Side-chain swaps in a nanobody directed at a streptococcal DUF4160 protein

The target was a DUF4160 domain-containing protein from Streptococcus, possibly a single domain of it, with this sequence: MPTLYLNHGLRIYINNREKGHNKPHVHVLYRDEDYSFAFDGEQLAGGKLPRKQLKEVRLYLENHQDYLNELWQSDF

The binder was a nanobody, which began as: DVQLVESGGGLVQPGGSLRLSCAASGFTDSIYTMGWFRQAPGKEREFIGAIESIIGRTYYAVSEKGRFTISRDNSKNTLYLQMNSLRPEDTAVYYCAAAEAIVLGGNEGYYDYWGQGTLVTVSS

Backbone model:
């Protein structure tokens, strides 16, 4: 499960083993809480992420959407 | 532990070419990024470029102007830096670095393992 981003305790990572019935997504870990986001920035799971961290996640996704789609299709 | 050993440094004339190699060994299964940095005398260490191991995308510092090419062998344990049209200002110690993260940029803090460096001198 490679880490894609790490900054000030905000971790974004991807788990390709969740392919199949799952919408393409990343995981976000912040202060021991897990969140899940589609590559278009829609939150799929988890509680309320604080506003600053939410912006940071969505900016990352906006800037890397093409890479993330290609990564999701890759075998890792 | 992962070990990185650079080779291929040396003296080259301006306008020349040189290919550096970096051999990775140890527990490399968790390495998702390998990259090149350099440090010229009296300067900060600067990012050259990197390749991530899943898709094989390369990322270069804007300042490199297309003279340098990063590649790897089929085993993915050896990283290369092809340097063309070399200039005296390319004189530096060149470092190989590796990360357990997929690093889409040149932030040194994301790289977990570093080689000891290989000296490249460009001089007439």
């Amino acid at each position: 499960m490679p880490t894609l981003y790490l900054n000030h305790g905000l971790r974004i990572y991807i788990n390709n083993r969740e392919k199949g019935h799952n919408k393409p997504h990343v995981h976000v870990l912040y202060r021991d809480e897990d969140y899940s986001f589609a590559f278009d920035g829609e939150q799929l799971a988890g509680g309320k992420l604080p506003r600053k961290q939410l912006k940071e996640v969505r900016l990352y996704l906006e800037n890397h959407q093409d890479y993330l789609n290609e990564l999701w299709q890759s075998d890792f | 532990d992962v070990q990185l050993v650079e080779s291929g440094g040396g003296l080259v004339q301006p306008g020349g070419s040189l290919r550096l190699s970096c051999a990775a060994s140890g527990f490399t299964d968790s390495i998702y990024t390998m990259g090149w940095f350099r440090q010229a005398p009296g300067k900060e260490r600067e990012f050259i470029g990197a390749i991530e191991s899943i898709i094989g995308r390369t990322y270069y510092a804007v300042s490199e102007k297309g003279r340098f090419t990063i590649s790897r062998d089929n085993s993915k344990n050896t990283l290369y830096l092809q340097m063309n049209s070399l200039r005296p200002e390319d004189t530096a110690v060149y470092y190989c670095a590796a990360a357990e993260a997929i690093v889409l940029g040149g932030n040194e803090g994301y790289y977990d393992y570093w080689g000891q460096g290989t000296l490249v001198t460009v001089s007439s």

Numbering runs sequentially along each chain and follows no antibody scheme. The target's site combined a strand from Leu4 to Asn7, a helical face bearing His64, Tyr67, Glu70 and Leu71, and the loop residues Pro2, Thr3, Ser74 and Phe76. Of the nanobody's three binding loops, CDR1 met target Pro2, CDR2 lay against the helical face, and CDR3 reached both strand and helix. Every structure and binding outcome here was predicted by computation, and none was measured.

The first variant put asparagine in place of Arg57 in CDR2 and phenylalanine in place of Tyr110 in CDR3. The arginine had lain against target Tyr67 and formed a salt bridge with Glu70, while the tyrosine had touched target Leu6 and hydrogen-bonded to its backbone. What the swaps did was reduce predicted binding, so the starting design was retained. Phe110 still touched Leu6, but the hydrogen bond and salt bridge were gone, as was a bond from binder Glu52 to target Tyr67. These polar losses probably explained the decline.

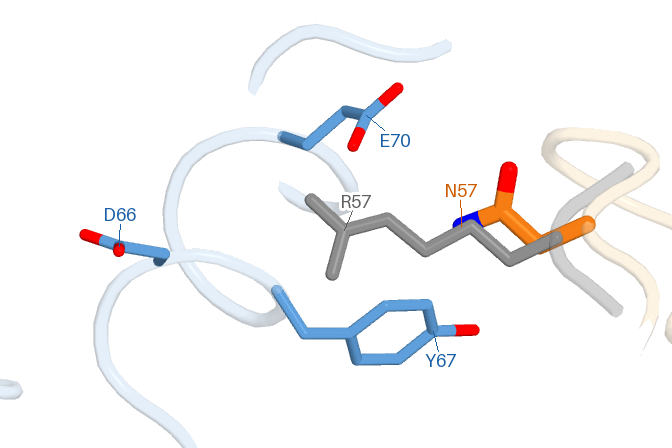
Asparagine (orange, new) in place of Arg57 (gray, old), with target Asp66, Tyr67 and Glu70 in blue. Each close-up shows one of several predicted models, with close polar atoms joined by dashes; the description keeps to bonds found in a majority of the models.

Lysine was then put in place of both Arg57, the partner of target Tyr67 and Glu70, and Glu100, a CDR3 residue without a lasting contact. The verdict was improved predicted binding, making this the best design so far. Lys57 kept the salt bridge and Lys100 reached target Leu6, presumably through its hydrocarbon stem. Nearby packing shifted, with binder Ala101 gaining target Tyr5 and binder Ile55 and Ile102 leaving Leu71. Neither swap could be credited alone.

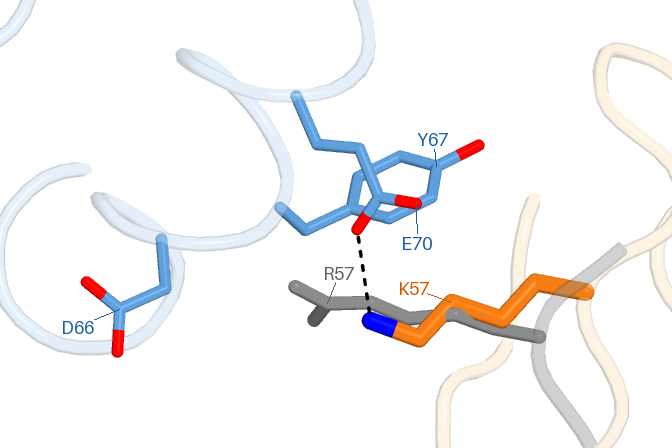
Lysine in place of Arg57, with target Asp66, Tyr67 and Glu70.

With both lysines carried forward, a variant took asparagine in place of Tyr32 in CDR1 and tryptophan in place of Tyr59 in CDR2. Tyr32 had covered target Pro2 and Thr3, whereas Tyr59 had only grazed target Tyr67. This pair worsened modelled binding. Trp59 settled against Tyr67, but Asn32 scarcely reached Thr3 and binder Lys100 left target Leu6. Aromatic rings stack well on proline, and losing that fit may have outweighed the new contact.

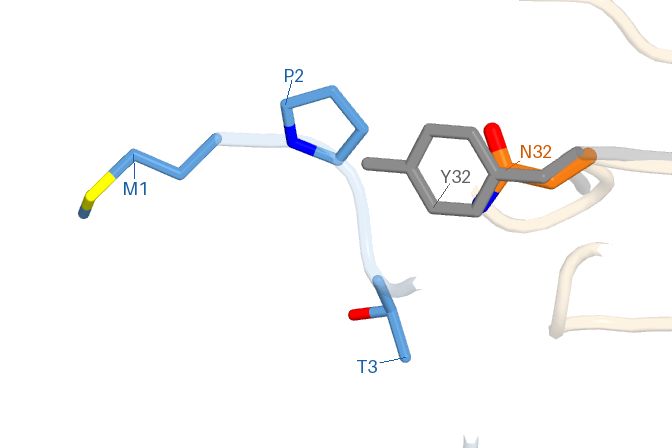
Asparagine in place of Tyr32, with target Met1, Pro2 and Thr3.

Next came leucine in place of Ile54 in CDR2 and asparagine in place of Ile102 in CDR3. Ile54 had nestled among target Pro2, Leu71 and Phe76, and Ile102 against target Leu4 and Tyr67, with a backbone hydrogen bond to Thr3. The effect was a large fall in predicted binding. Leu54 lost Phe76, while Asn102 kept the backbone bond but traded its packing for a hydrogen bond to Tyr67. That bond seemed poor compensation in such a hydrophobic patch.

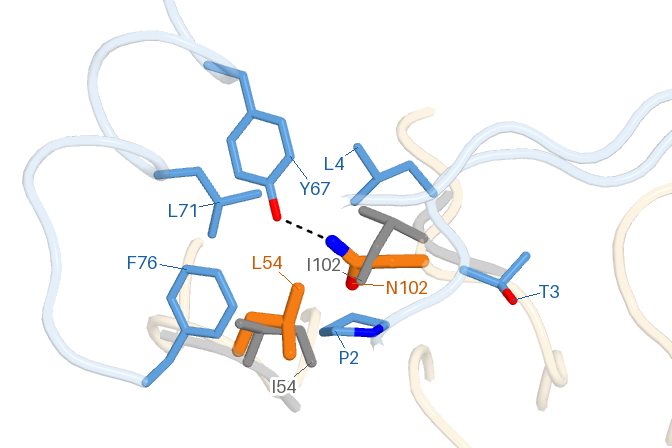
Leucine in place of Ile54 and asparagine in place of Ile102, with target Pro2, Leu4, Tyr67, Leu71 and Phe76.

Another variant had glutamine in place of Glu52 in CDR2 and phenylalanine in place of Ala101 in CDR3. The glutamate had touched and hydrogen-bonded to target Tyr67, and the alanine had rested on target Thr3 and Tyr5. The computed verdict was much weaker binding. No reliable arrangement of the complex emerged, so crowding of the strand by the ring, or a poorer hydrogen bond, remained conjecture.

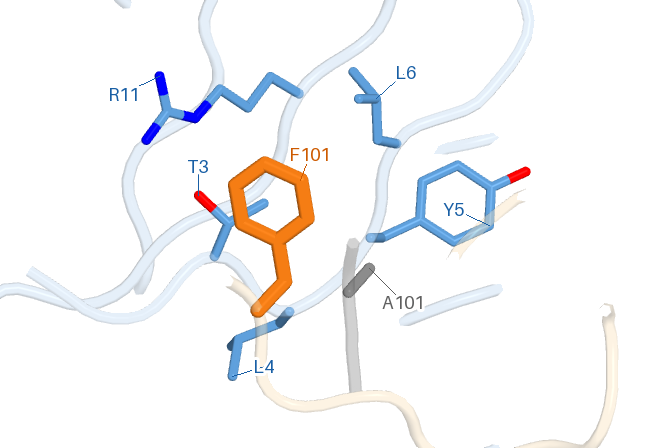
Phenylalanine in place of Ala101, with target Thr3, Leu4, Tyr5 and Leu6.

Leucine in place of Tyr32 and glutamate in place of Tyr59 again replaced the ring on target Pro2 and Thr3 and the one grazing Tyr67. Together they lowered expected binding. Leu32 met target Leu4 instead, and Glu59 found no stable partner. The backbone of binder Ile102 gave up target Thr3 for bonds to Leu4, Tyr60 and His64, suggesting that CDR3 had slipped into a less favorable alignment.

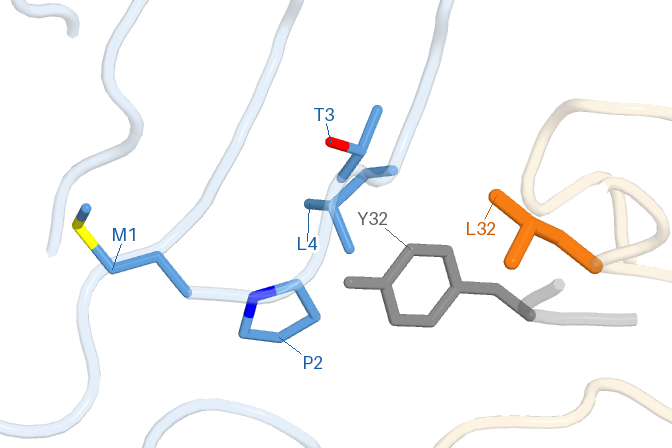
Leucine in place of Tyr32, with target Pro2, Thr3 and Leu4.

Lysine in place of Tyr32, the neighbor of target Pro2 and Thr3, was combined with tyrosine in place of Asn107, which had no regular contact from its place in CDR3. What this did was cut predicted binding sharply. The nanobody could not be placed with confidence, though a flexible, charged chain was plausibly a poor substitute for a ring beside proline.

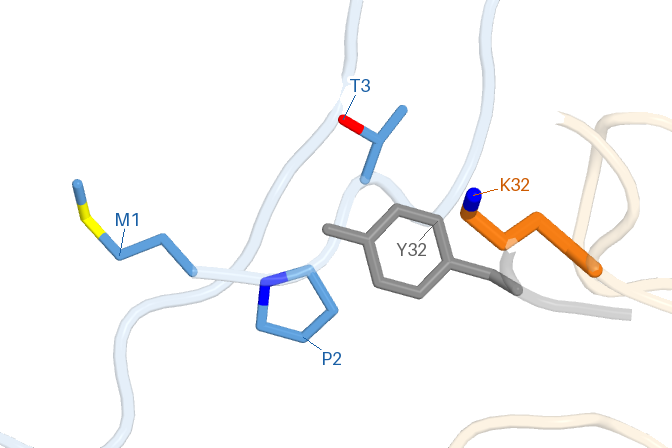
Lysine in place of Tyr32, with target Met1, Pro2 and Thr3.

Phenylalanine in place of Tyr32 came with valine in place of Ile102. The tyrosine had rested on target Pro2 and Thr3, and the isoleucine on target Leu4 and Tyr67, its backbone bonded to Thr3. The verdict was stronger predicted binding, and both swaps entered the best design so far. All those contacts survived, and binder Lys57 added packing against target Glu70. Shedding a hydroxyl and a carbon may have eased the fit, although the contacts revealed little.

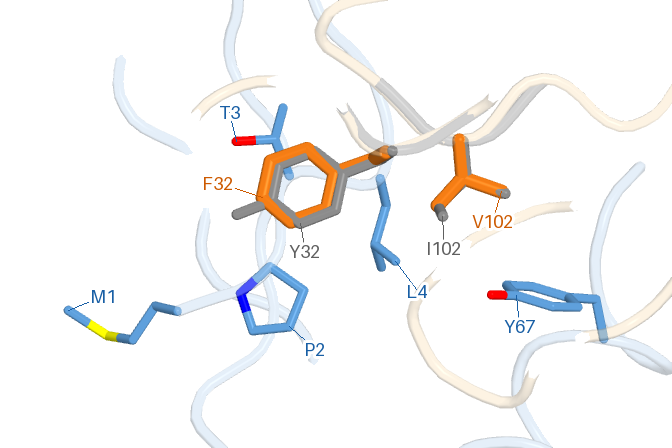
Valine in place of Ile102 and phenylalanine in place of Tyr32, with target Pro2, Thr3, Leu4 and Tyr67.

That design received histidine in place of Phe32, which touched target Pro2 and Thr3, and lysine in place of Ile54, which touched target Pro2, Leu71 and Phe76. The combination greatly worsened modelled binding and gave no dependable structure. A likely difficulty was the cost of burying a charge and a more polar ring against largely nonpolar residues.

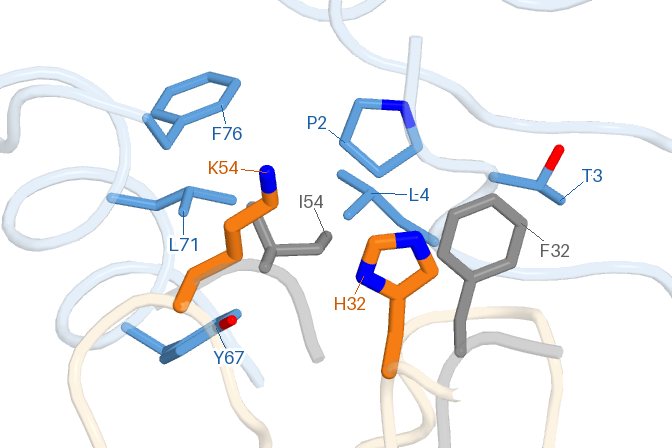
Lysine in place of Ile54 and histidine in place of Phe32, with target Pro2, Thr3, Leu71 and Phe76.

Serine in place of Phe32 and histidine in place of Ala101 changed two neighbors of target Thr3, the first also touching Pro2 and the second Tyr5. Their effect was to reduce predicted binding greatly. His101 spread along the target from Thr3 to Leu6, but Ser32 lost Pro2 and only brushed Thr3. Either the broader contact failed to repay the missing phenyl ring, or the histidine was itself too bulky.

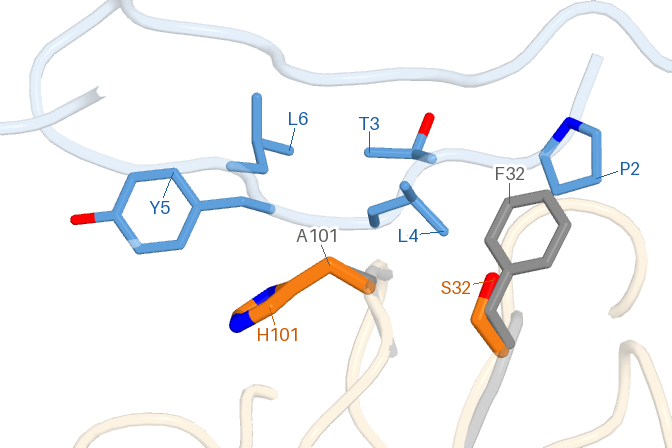
Histidine in place of Ala101 and serine in place of Phe32, with target Pro2 through Leu6.

Within CDR2, methionine went in place of Glu52, the hydrogen-bond partner of target Tyr67, and alanine in place of Ile55, which leaned on target Tyr67 and Glu70. The verdict was far poorer computed binding. No trustworthy contacts could be read, but methionine accepts hydrogen bonds poorly and alanine has little reach, so both may have loosened the hold on the helix.

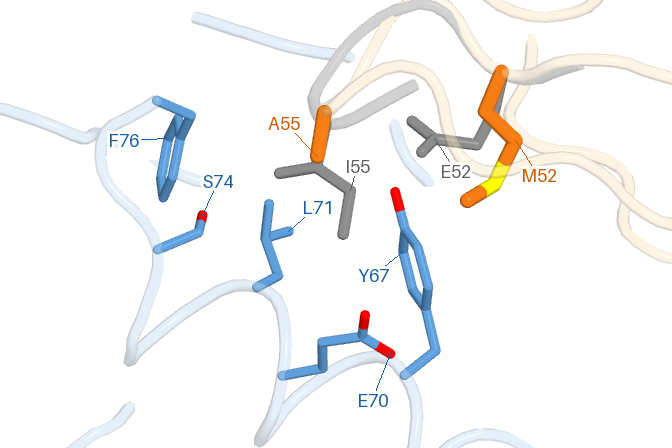
Alanine in place of Ile55 and methionine in place of Glu52, overlaid on the earlier design's pose, with target Tyr67, Glu70 and Leu71.

Phenylalanine in place of Ile54 was paired with glycine in place of Tyr110. The isoleucine had contacted target Pro2, Leu71 and Phe76, while the tyrosine by now only skimmed target Asn7. These swaps weakened predicted binding severely. Phe54 kept the same partners, Gly110 had none, and binder Lys57 lost its packing on target Glu70. Such modest changes hardly explained the fall, which might have reflected crowding by the ring or a floppier CDR3.

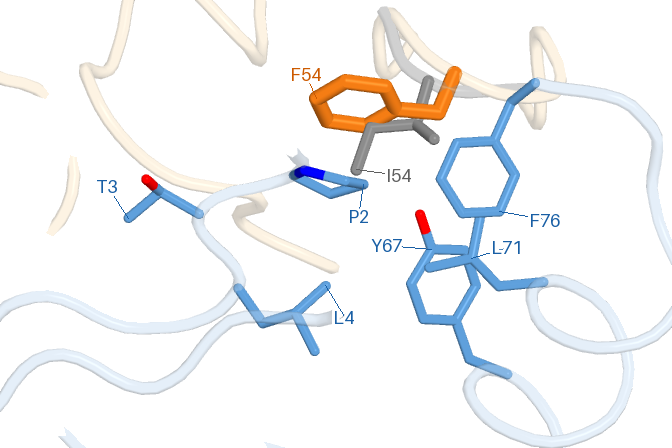
Phenylalanine in place of Ile54, with target Pro2, Leu71 and Phe76.

A further variant carried asparagine in place of Phe32, beside target Pro2 and Thr3, and tryptophan in place of Ile55, beside target Tyr67 and Glu70. What resulted was a steep drop in expected binding, with the nanobody's position left uncertain. Asparagine had already made little contact at position 32, and the large indole may have added strain at the helix.

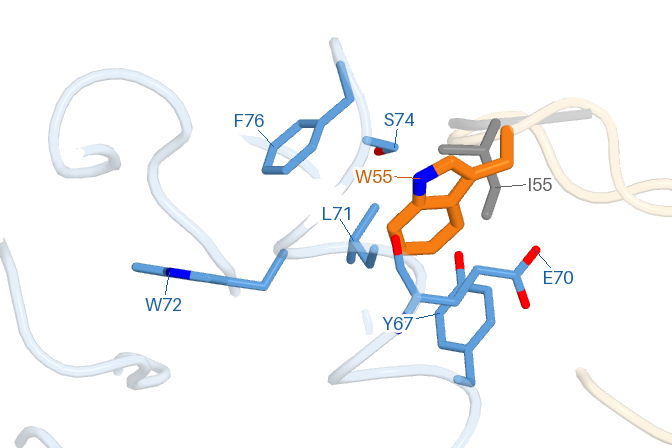
Tryptophan in place of Ile55, overlaid on the earlier design's pose, with target Tyr67, Glu70 and Leu71.

Lysine in place of Phe32 and isoleucine in place of Val102 altered the ring on target Pro2 and Thr3 and the side chain on target Leu4 and Tyr67. The verdict was much reduced predicted binding. Lys32 held only Thr3, and Ile102 kept the packing but moved its backbone bond from target Thr3 to Leu4. Since isoleucine had served in earlier designs, suspicion fell mainly on the lysine.

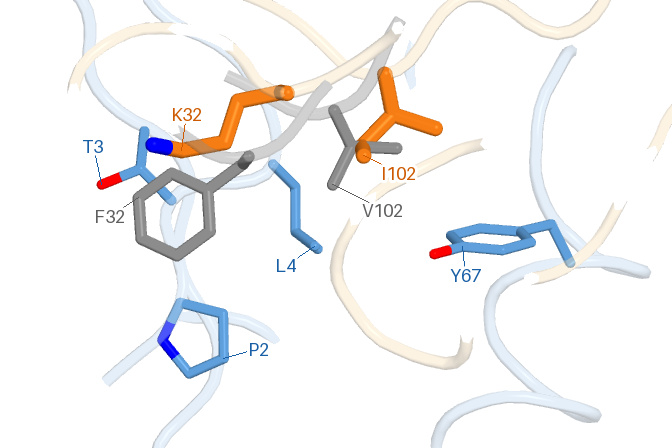
Isoleucine in place of Val102 and lysine in place of Phe32, with target Pro2, Thr3, Leu4 and Tyr67.

In CDR3, leucine went in place of Val102, which bonded to target Thr3 and touched Leu4 and Tyr67, and tryptophan in place of Tyr110, at the edge of target Asn7. This pairing left modelled binding far worse and yielded no convincing complex. Leucine branches farther from the backbone than valine or isoleucine and may have fitted badly, though the tryptophan could equally have interfered.

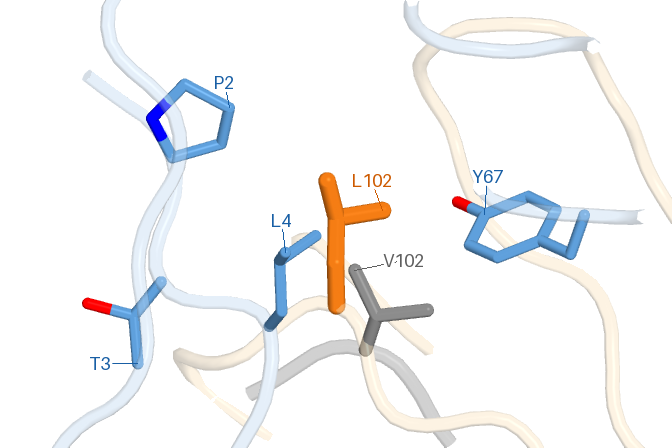
Leucine in place of Val102, with target Pro2, Thr3, Leu4 and Tyr67.

Glutamine in place of Ile55 accompanied glutamate in place of Lys57. The isoleucine had lain on target Tyr67 and Glu70, and the lysine had formed the salt bridge to Glu70. What the pair did was lower predicted binding drastically. The geometry was unresolved, but repulsion between two glutamates was a reasonable inference, perhaps compounded by lost hydrophobic packing.

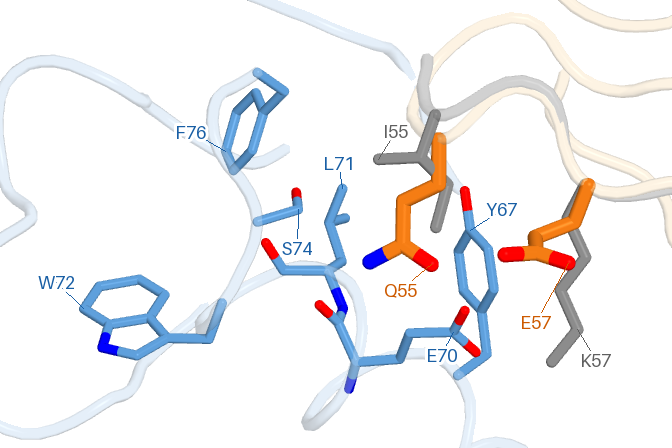
Glutamine in place of Ile55 and glutamate in place of Lys57, overlaid on the earlier design's pose, with target Tyr67, Glu70 and Leu71.

Aspartate was put in place of both Asn107 and Gly109, CDR3 residues with no persistent target contact. The verdict was improved computed binding, and this became the best design so far. Neither aspartate gained a steady partner, so contacts did not explain the result. Longer-range electrostatics or a better-ordered loop were possibilities.

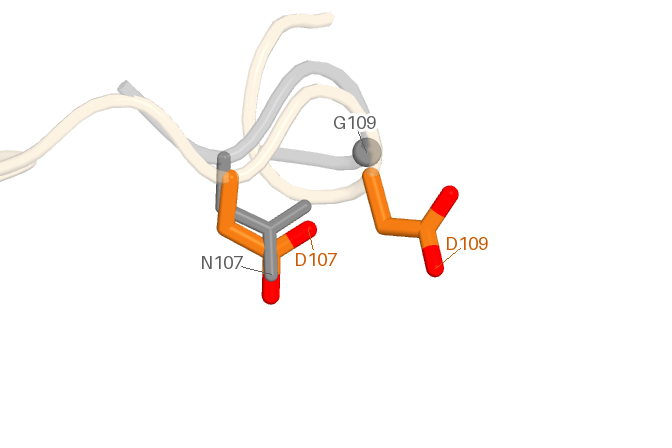
Aspartate in place of Asn107 and of Gly109, with no target residue near enough to be drawn.

To that design were added arginine in place of Lys57, the partner of target Glu70, and serine in place of Ala101, which sat on target Thr3 and Tyr5. These swaps worsened predicted binding and were dropped. Arg57 kept the salt bridge and shifted its packing to target Tyr67, Ser101 kept both neighbors, and contacts with target Leu71 and Asn7 were gained elsewhere. No clear cause appeared, though partly burying the serine hydroxyl may have carried a cost.

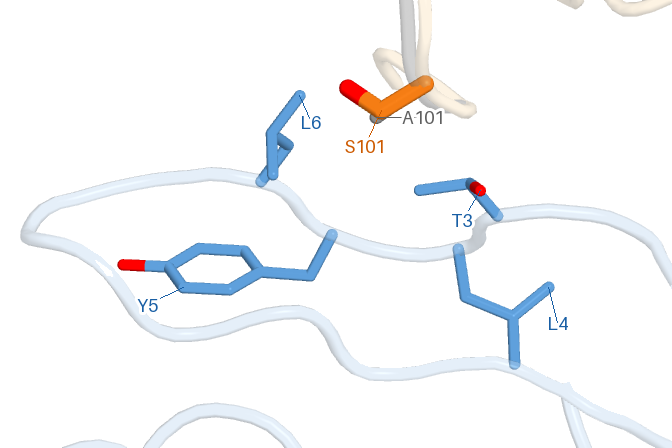
Serine in place of Ala101, with target Thr3, Leu4, Tyr5 and Leu6.

The best design overall differed from the start by carrying Phe32, Lys57, Lys100, Val102, Asp107 and Asp109. It had a confidently modelled interface and far better predicted binding than the starting nanobody. Its sequence was: DVQLVESGGGLVQPGGSLRLSCAASGFTDSIFTMGWFRQAPGKEREFIGAIESIIGKTYYAVSEKGRFTISRDNSKNTLYLQMNSLRPEDTAVYYCAAAKAVVLGGDEDYYDYWGQGTLVTVSS

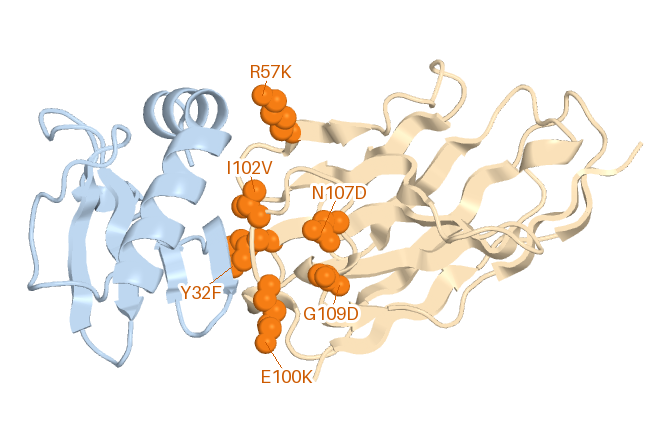
The whole final complex, with the target pale blue, the binder pale orange and side chains that differ from the start as orange spheres.

Along the target's N-terminal loop and strand, the predictions favored a binder with a six-membered aromatic ring at position 32 against Pro2 and Thr3, a small alanine at 101 against Thr3 and Tyr5, and lysine at 100 beside Leu6. At 102 they favored a compact, beta-branched hydrophobic residue that bridged target Leu4 and Tyr67 while its backbone bonded to Thr3. On the helical side, the favored binder offered Glu52 as a hydrogen-bond partner for target Tyr67, Ile54 to target Pro2, Leu71 and Phe76, Ile55 to target Tyr67 and Glu70, and a positive charge at 57 to Glu70. Binder Leu104 lay on target His64 and Tyr67 but was never varied, and aspartates at 107 and 109 were favored without direct contact.

The predictions disfavored variants that removed the ring at 32 or exchanged it for histidine, enlarged residue 101, made 54, 55 or 102 polar or bulkier, replaced Glu52, or gave up the salt bridge. Because the swaps came in pairs, each preference remained an inference, but together they pointed to closely fitted nonpolar side chains held in register by a few well-placed polar bonds.